Antibody Fv design against a bacterial four helix bundle protein

The target is a bacterial four helix bundle protein: MIKTNSQLSTVHSQLNKGPLWTKSFAFALRVVKLAKYLQEEKREFVLSKQVLRSGTAIGALVREAEHAQSKADFISKMSIALKEANETDYWLDLLHQSGYLTQESYHSIHPDMQELLKLLVAIVKTSRESLHAK

The starting Fv, numbered sequentially along each chain, is: VH: EVQLVQSGAEVKKPGESLKISCKGSGYNFAASYVGWVRQMPGKGLEWMGMILPVASYTRYSPSFQGQVTISADKSITTAYLQWSSLKASDTAMYYCARQIDEFGPVRFDPWGQGTLVTVSS VL: DIVMTQTPLSSPVTLGQPASISCRSSQSLLTDDGNNRLSWLQQRPGQPPRLLIYKASTRFSGVPDRFSGSGAGTDFTLKISRVEAEDVGVYYCMQSYQRPYTFGGGTKVEIK

Folding the sequences together gives this model.
Amino acid sequence: MIKTNSQLSTVHSQLNKGPLWTKSFAFALRVVKLAKYLQEEKREFVLSKQVLRSGTAIGALVREAEHAQSKADFISKMSIALKEANETDYWLDLLHQSGYLTQESYHSIHPDMQELLKLLVAIVKTSRESLHAK
Amino acid sequence: EVQLVQSGAEVKKPGESLKISCKGSGYNFAASYVGWVRQMPGKGLEWMGMILPVASYTRYSPSFQGQVTISADKSITTAYLQWSSLKASDTAMYYCARQIDEFGPVRFDPWGQGTLVTVSS
Amino acid sequence: DIVMTQTPLSSPVTLGQPASISCRSSQSLLTDDGNNRLSWLQQRPGQPPRLLIYKASTRFSGVPDRFSGSGAGTDFTLKISRVEAEDVGVYYCMQSYQRPYTFGGGTKVEIK
Repeated sequence: MIKTNSQLSTVHSQLNKGPLWTKSFAFALRVVKLAKYLQEEKREFVLSKQVLRSGTAIGALVREAEHAQSKADFISKMSIALKEANETDYWLDLLHQSGYLTQESYHSIHPDMQELLKLLVAIVKTSRESLHAK
Repeated sequence: EVQLVQSGAEVKKPGESLKISCKGSGYNFAASYVGWVRQMPGKGLEWMGMILPVASYTRYSPSFQGQVTISADKSITTAYLQWSSLKASDTAMYYCARQIDEFGPVRFDPWGQGTLVTVSS
Repeated sequence: DIVMTQTPLSSPVTLGQPASISCRSSQSLLTDDGNNRLSWLQQRPGQPPRLLIYKASTRFSGVPDRFSGSGAGTDFTLKISRVEAEDVGVYYCMQSYQRPYTFGGGTKVEIK
């Protein structure tokens, strides 16, 4: 349920100005540019919208978690962000394998996707361990 | 109009610190990459790295990783290149440039006017 | 890192005559979308670099049509059909295929 203010403050401080906040927003901006490229240069209007939605949702959920009502609410928002990150990884792979995204472009953005996945997995795992350590 | 205006020339001694600036105007500075390029006297151009100011997201050329710090203050639309301890070999012209189009052809436009850094004992 | 090799180092040219500059990359710059990630820059004396050509052959806005780029894969050429006094300077090729972005060593064009 709701944890003490100290525990909630610790969870919020993990997000604020840290790597997840920074990298998720930077990644979102890259995804916006990727969607524009796919639409304008490749005339691809379906998969580009999918990767745009999922890729920008990660940072939006990170921002929502700053105002989480509890540790459980925080974990819920971060778990959804992780789901969006996995979906985005799928769209990037599909765009690459289908020839819409060049190998050079895929190798440029894929490491950023992997960094976010690692961060989200770690945060969700640590937060769940903290919640269950009663 | 889109402009990048750099800080003035610097004359320094080895071991001193330095922070030079690049101020952008006429575009959404915070949401565009700023790249840094070195030109040693009588030599060609070297890409040093880049920053996306809104997220303080940096990438460095391996040759410059750990040698300089790239930073930005988006509230005053300014990017920075910084040394903690200058060497004589840091004597060069330093340019900033806006980097355009991450998934199509990357283009550098416009360029700042350059900042000459002279490091001598 | 992709190594970019330019020739010649210097190109003295009679005013009104053509100039040709070669650039070779250590690996192909051709992406799966058919574009070559190769740009040409001009640096006039005492000035910052200026973009001339990108995608190997596309002139940037405001660049005179006497400048043309050609080539593909690993071999690229910049041509100036009729050299004018304002074309004096150093010309660089640059690859944007992968980071770190790298430049050729430069070719100085001068009037003889």

All structures and binding outcomes described here are computed predictions, not measurements.

The first mutant carries light-chain R99L, and there is reason to expect that it makes binding to the target weaker. Light-chain Arg99, in CDR-L3, sits close to target Arg30, so a neutral leucine might relieve repulsion between the two positive charges. Yet the mutant cannot be placed reliably on the target, and the contacts do not explain why. The starting design is kept.

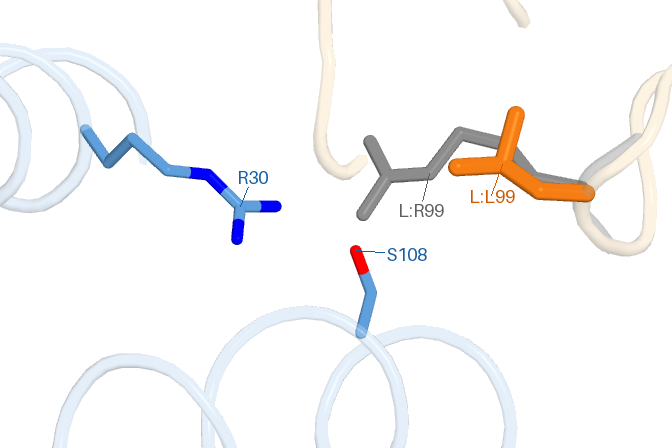
Light-chain R99L is laid onto the starting pose near target Arg30 and Ser108, with the old side chain gray, the new one orange and target residues blue. Dashes in these pictures mark polar contacts in a single prediction; the text goes by what most predictions agree on, which may be fewer bonds.

Heavy-chain S56D/F103L is predicted to weaken binding. Heavy-chain Phe103, in CDR-H3, lies against target Arg30, Lys33, Leu34, Tyr37, Ser105 and Ile109, whereas Ser56, in CDR-H2, has no stable contact. Leucine is hydrophobic but lacks the broad, flat ring, and may fill this site between helices less well. No dependable binding mode emerges, however, and the new aspartate could also contribute. Neither mutation is kept.

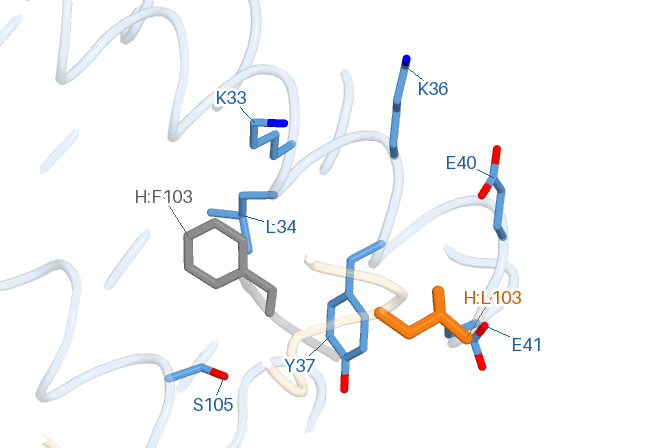
Heavy-chain F103L is overlaid on the starting pose among target residues including Lys33, Leu34, Tyr37 and Ser105.

Heavy-chain F103Q with light-chain R37T compromises predicted affinity for the target. Glutamine puts a polar amide where the ring was packed, and threonine removes the CDR-L1 charge that paired with target Glu104. Either loss could matter, but the mutant's position on the target is too uncertain to reveal new contacts. The starting design stays.

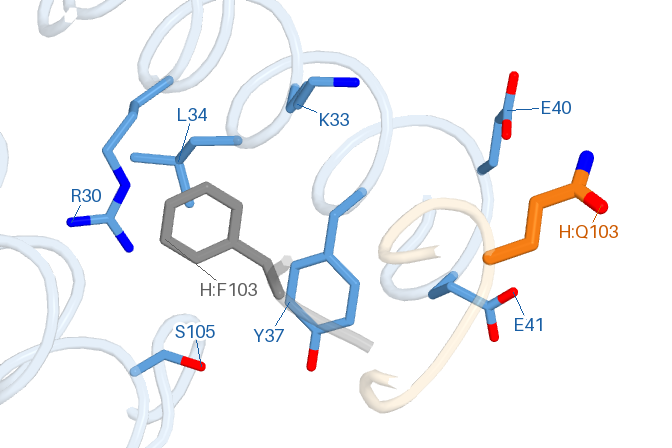
Heavy-chain F103Q is overlaid on the starting pose beside target Arg30, Lys33, Leu34 and Tyr37.

Light-chain D33T/Y97W may render the binder less potent, as modelled against the best design so far. In CDR-L1, Asp33 hydrogen-bonds to target Tyr37 and rests against target Thr102, while Tyr97 of CDR-L3 only grazes target Glu104. Threonine may be a poorer partner for the target's tyrosine, or tryptophan may be too bulky, but there is no trustworthy complex in which to check. Both are dropped.

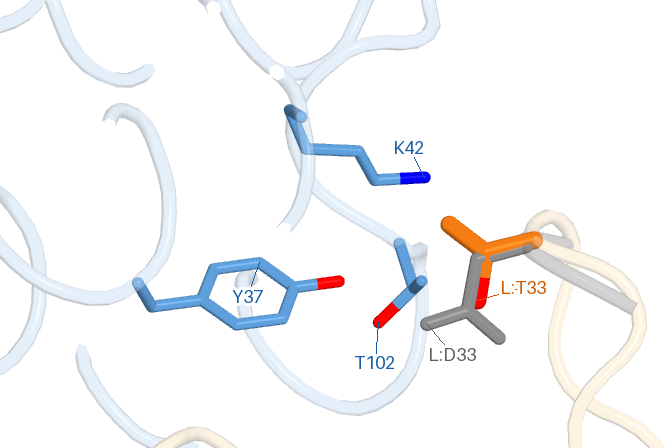
Light-chain D33T is laid onto the starting pose with target Tyr37, Lys42 and Thr102.

The mutant combining heavy-chain S32Y/E102D with light-chain R37Y, modelled with the target, is seemingly a weaker binder. Beforehand, heavy-chain Ser32 has no lasting contact, heavy-chain Glu102 just brushes target Lys33, and light-chain Arg37 forms the salt bridge to target Glu104. That bridge may matter in the starting interface, but the mutant has no well-defined placement and the three effects cannot be separated. The combination is set aside.

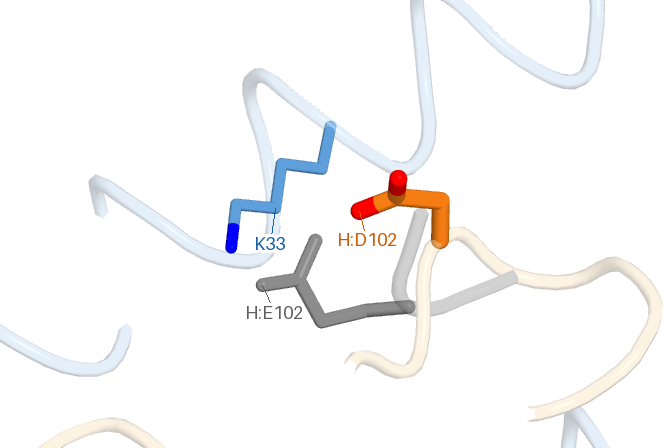
Heavy-chain E102D is shown beside target Lys33.

Heavy-chain A31T/S32Y/Y33W improves predicted binding. Within CDR-H1, Ala31 only skimmed target Lys33, whereas Thr31 makes a backbone hydrogen bond to it. Heavy-chain Tyr32 lightly touches the same lysine, and Trp33 loses the faint contact its predecessor had with target Arg30. Heavy-chain Leu52, in CDR-H2, now packs against that arginine. Since the new aromatic residues hardly meet the target, the benefit may come from how the loops sit. All three mutations are carried forward.

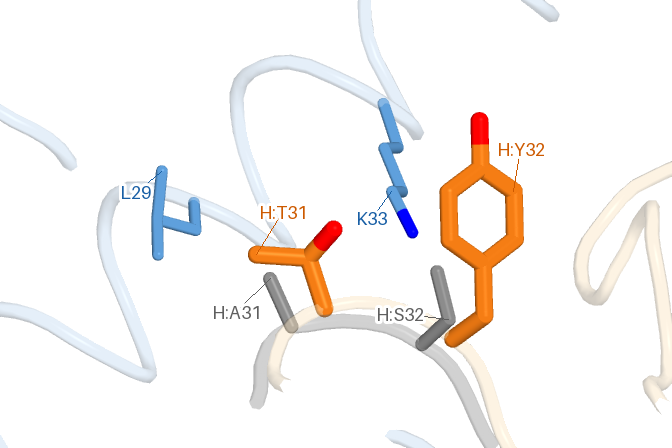
Heavy-chain A31T and S32Y appear near target Leu29 and Lys33, with the previous binder laid onto the new pose.

For heavy-chain Y57T with light-chain L30Q, there is reason to expect stronger binding. Heavy-chain Tyr57, in CDR-H2, lay against target Asp112, but the smaller threonine makes no steady contact, and light-chain position 30 makes none before or after. Elsewhere, light-chain Asp33 trades its hydrogen bond to target Tyr37 for a salt bridge with target Lys42, and light-chain Arg99 gains a backbone hydrogen bond to target Glu104. Heavy-chain Phe103 loses contact with target Arg30. This suggests that the Fv settles differently, to the light chain's advantage. Both mutations are retained.

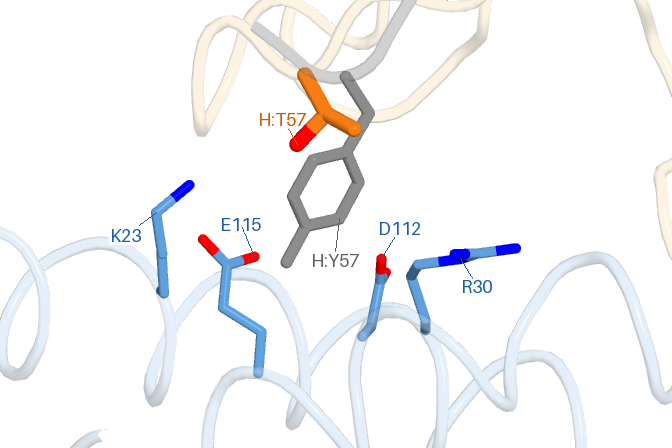
Heavy-chain Y57T is shown with target Lys23, Arg30, Asp112 and Glu115.

The heavy-chain P105Q mutation severely compromises predicted affinity. Pro105 lies in CDR-H3 and has no consistent contact with the target, yet replacing it leaves no credible bound arrangement. Proline restricts the backbone, so a plausible inference is that it holds the loop in a shape that presents heavy-chain Phe103. The proline stays.

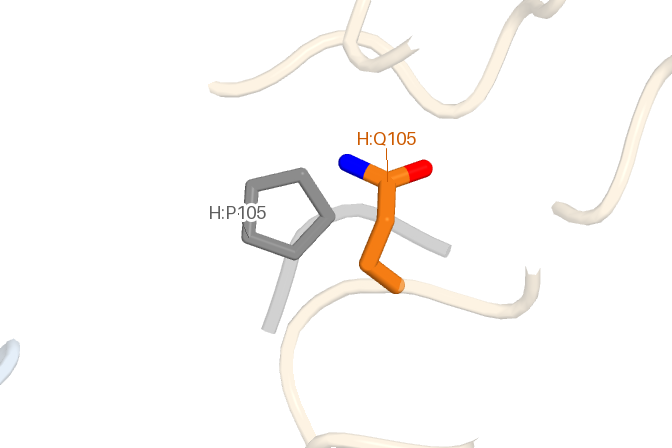
Heavy-chain P105Q is shown with no target residue near enough to draw.

Heavy-chain E102D with light-chain N35D may render the binder more potent than the best design so far, according to the prediction. By this stage heavy-chain Glu102, in CDR-H3, forms a salt bridge with target Arg30 and both touches and hydrogen-bonds to target Ser108. The shorter aspartate keeps only the bridge. Its neighbor Phe103 gains packing against target Arg30 and Ser105 while giving up a backbone hydrogen bond to target Tyr37. The shorter acid may let the ring seat better, although light-chain position 35, without a steady contact in either form, could act indirectly. Both mutations go forward.

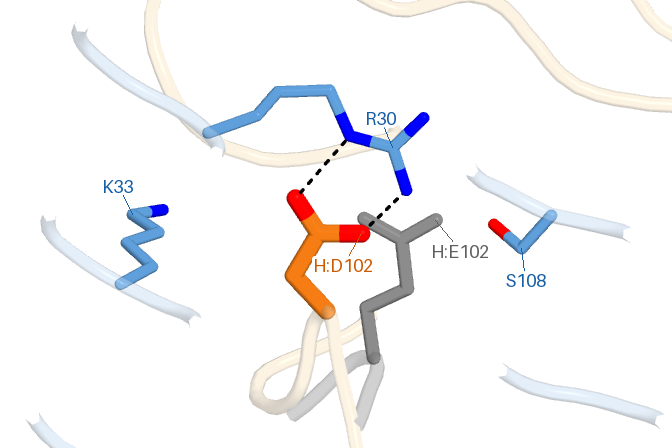
Heavy-chain E102D is shown with target Arg30, Lys33 and Ser108.

The light-chain R37Y mutant, modelled in complex with the target, is seemingly a stronger binder. Light-chain Arg37 no longer has its original salt bridge and merely brushes target Tyr37 and Thr102. Its replacement hydrogen-bonds to target Tyr37. In addition, light-chain Lys55 in CDR-L2 gains a salt bridge with target Glu41, and heavy-chain Asp102 packs against target Lys33. The mutation is kept. The design now holds all three mutations that together weakened predicted binding of the starting Fv, which suggests that their value depends on their surroundings.

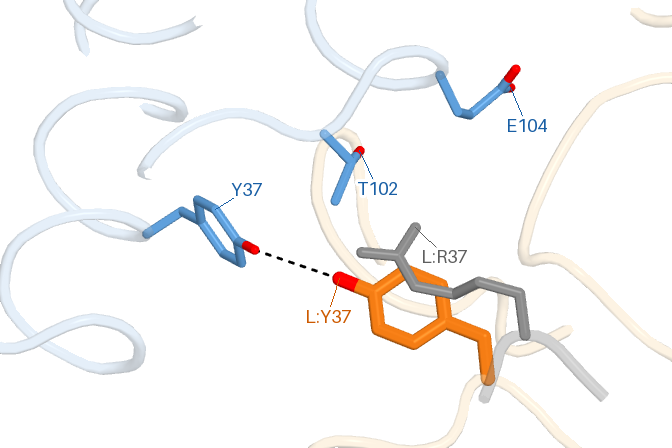
Light-chain R37Y is shown with target Tyr37, Thr102 and Glu104.

With heavy-chain D102E/G104T and light-chain R99Q, there is reason to expect much weaker binding. Light-chain Arg99 held target Glu104 through a salt bridge, packing and a backbone hydrogen bond, and also bonded to the backbone of target His107. Neutral glutamine scarcely reaches that glutamate. Heavy-chain Glu102 keeps the bridge to target Arg30 but leans on it instead of target Lys33. Heavy-chain Thr104 presses on target Tyr37, which glycine only grazed. That added bulk may disturb CDR-L1, where Tyr37 loses its hydrogen bond and Asp33 its packing against target Lys42. None of these mutations is kept.

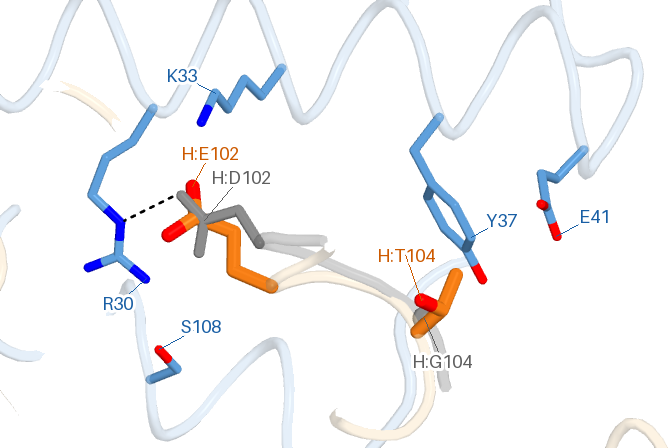
Heavy-chain D102E and G104T are shown with target Arg30, Lys33, Tyr37, Glu41 and Ser108.

Heavy-chain T31W/F103I greatly weakens computed binding. Heavy-chain Trp31 preserves the backbone hydrogen bond to target Lys33 and adds contact with target Leu29. Heavy-chain Ile103, however, reaches only target Tyr37 out of the whole site that phenylalanine covered, and heavy-chain Arg59 loses its hydrogen bond to the backbone of target Ser108. The smaller, branched isoleucine is the likelier cause, though it is not tested alone. The pair is discarded.

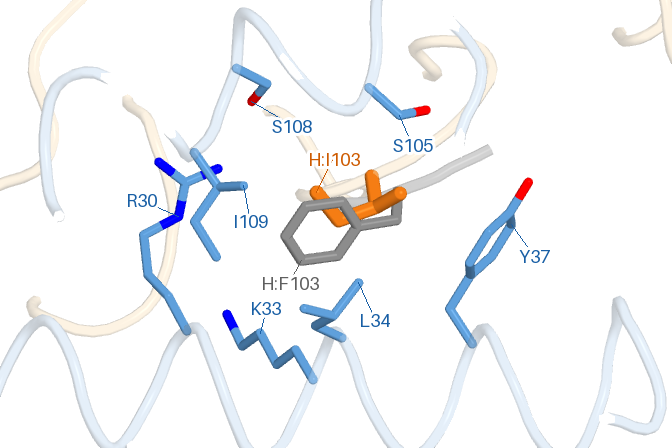
Heavy-chain F103I is shown among target Arg30, Lys33, Leu34, Tyr37, Ser105 and Ile109.

Heavy-chain D102E with light-chain D33K/R99Q sharply compromises predicted affinity. Reversing the charge at light-chain position 33 removes the salt bridge with target Lys42, and the new lysine lies against target Gly99 and Tyr100 instead. Light-chain Gln99 still touches and hydrogen-bonds to target Glu104 but cannot pair charges with it. Heavy-chain Glu102 retains its bridge to target Arg30, while heavy-chain Phe103 loses contact with that arginine and heavy-chain Arg59 loses its bridge to target Asp112. The combined loss of charge pairs probably contributes, and the best design so far is unchanged.

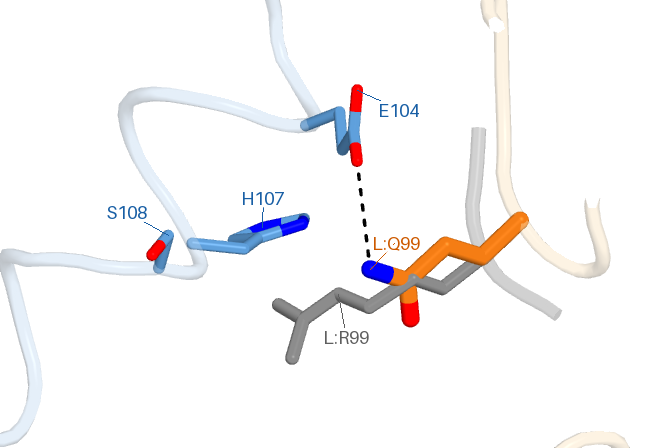
Light-chain R99Q is shown with target Glu104, His107 and Ser108.

Light-chain Y37R/Q98S may leave the binder less potent, as modelled. Restoring arginine removes the hydrogen bond to target Tyr37, along with the bridge from light-chain Lys55 to target Glu41 and the packing of heavy-chain Asp102 against target Lys33. Heavy-chain Phe103 gains a backbone hydrogen bond to target Ser105, apparently too little to compensate. Position 98 in CDR-L3 only skims target Glu104 with either residue. The losses mirror the earlier gains from R37Y alone, pointing to the reversal as the main cause. Neither mutation is retained.

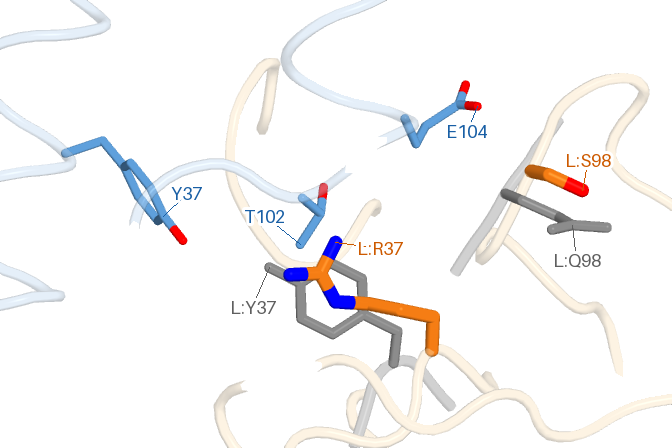
Light-chain Y37R and Q98S are shown with target Tyr37, Thr102 and Glu104.

The best design overall carries heavy-chain A31T/S32Y/Y33W/Y57T/E102D and light-chain L30Q/N35D/R37Y. It has a confidently modelled interface and is predicted to bind far better than the starting Fv.

Its sequence is: VH: EVQLVQSGAEVKKPGESLKISCKGSGYNFATYWVGWVRQMPGKGLEWMGMILPVASTTRYSPSFQGQVTISADKSITTAYLQWSSLKASDTAMYYCARQIDDFGPVRFDPWGQGTLVTVSS VL: DIVMTQTPLSSPVTLGQPASISCRSSQSLQTDDGDNYLSWLQQRPGQPPRLLIYKASTRFSGVPDRFSGSGAGTDFTLKISRVEAEDVGVYYCMQSYQRPYTFGGGTKVEIK

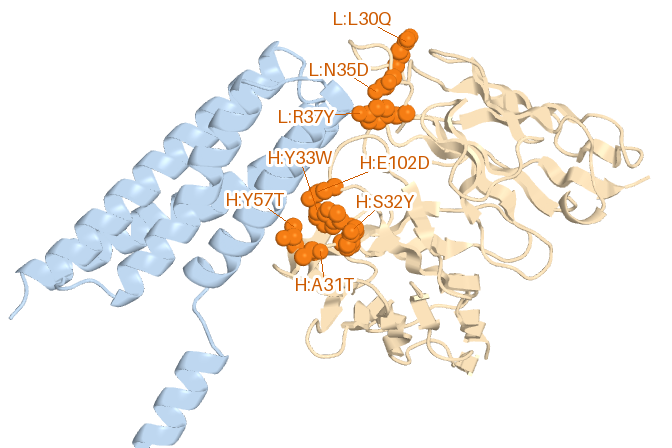
The whole final complex shows the target in pale blue and the binder in pale orange, with side chains that differ from the start as orange spheres.

Against this target, the predictions favor an aromatic anchor surrounded by polar contacts and matched charges. The anchor is heavy-chain Phe103, which spans target Arg30, Lys33, Leu34, Tyr37, Ser105 and Ile109. Its preferred loop has a short acid at 102 for target Arg30, glycine at 104 and proline at 105. Elsewhere in the heavy chain, Thr31 makes a backbone hydrogen bond to target Lys33, hydrophobic Leu52 and Val54 cover target Arg30 and Ala26, and Arg59 pairs with target Asp112.

In the light chain, they favor an acid at 33 for target Lys42, tyrosine at 37 for target Tyr37, lysine at 55 for target Glu41, and arginine at 99 with tyrosine at 101 for target Glu104.

The predictions argue against replacing heavy-chain Pro105 or light-chain Arg99. They also disfavor a smaller or polar residue at heavy-chain 103, added bulk at heavy-chain 104 and a positive charge at light-chain 33, although that evidence comes only from combined mutations. Nearby like charges need not rule a design out, since the final model places heavy-chain Arg59 near target Arg30 and light-chain Asp35 near target Glu41.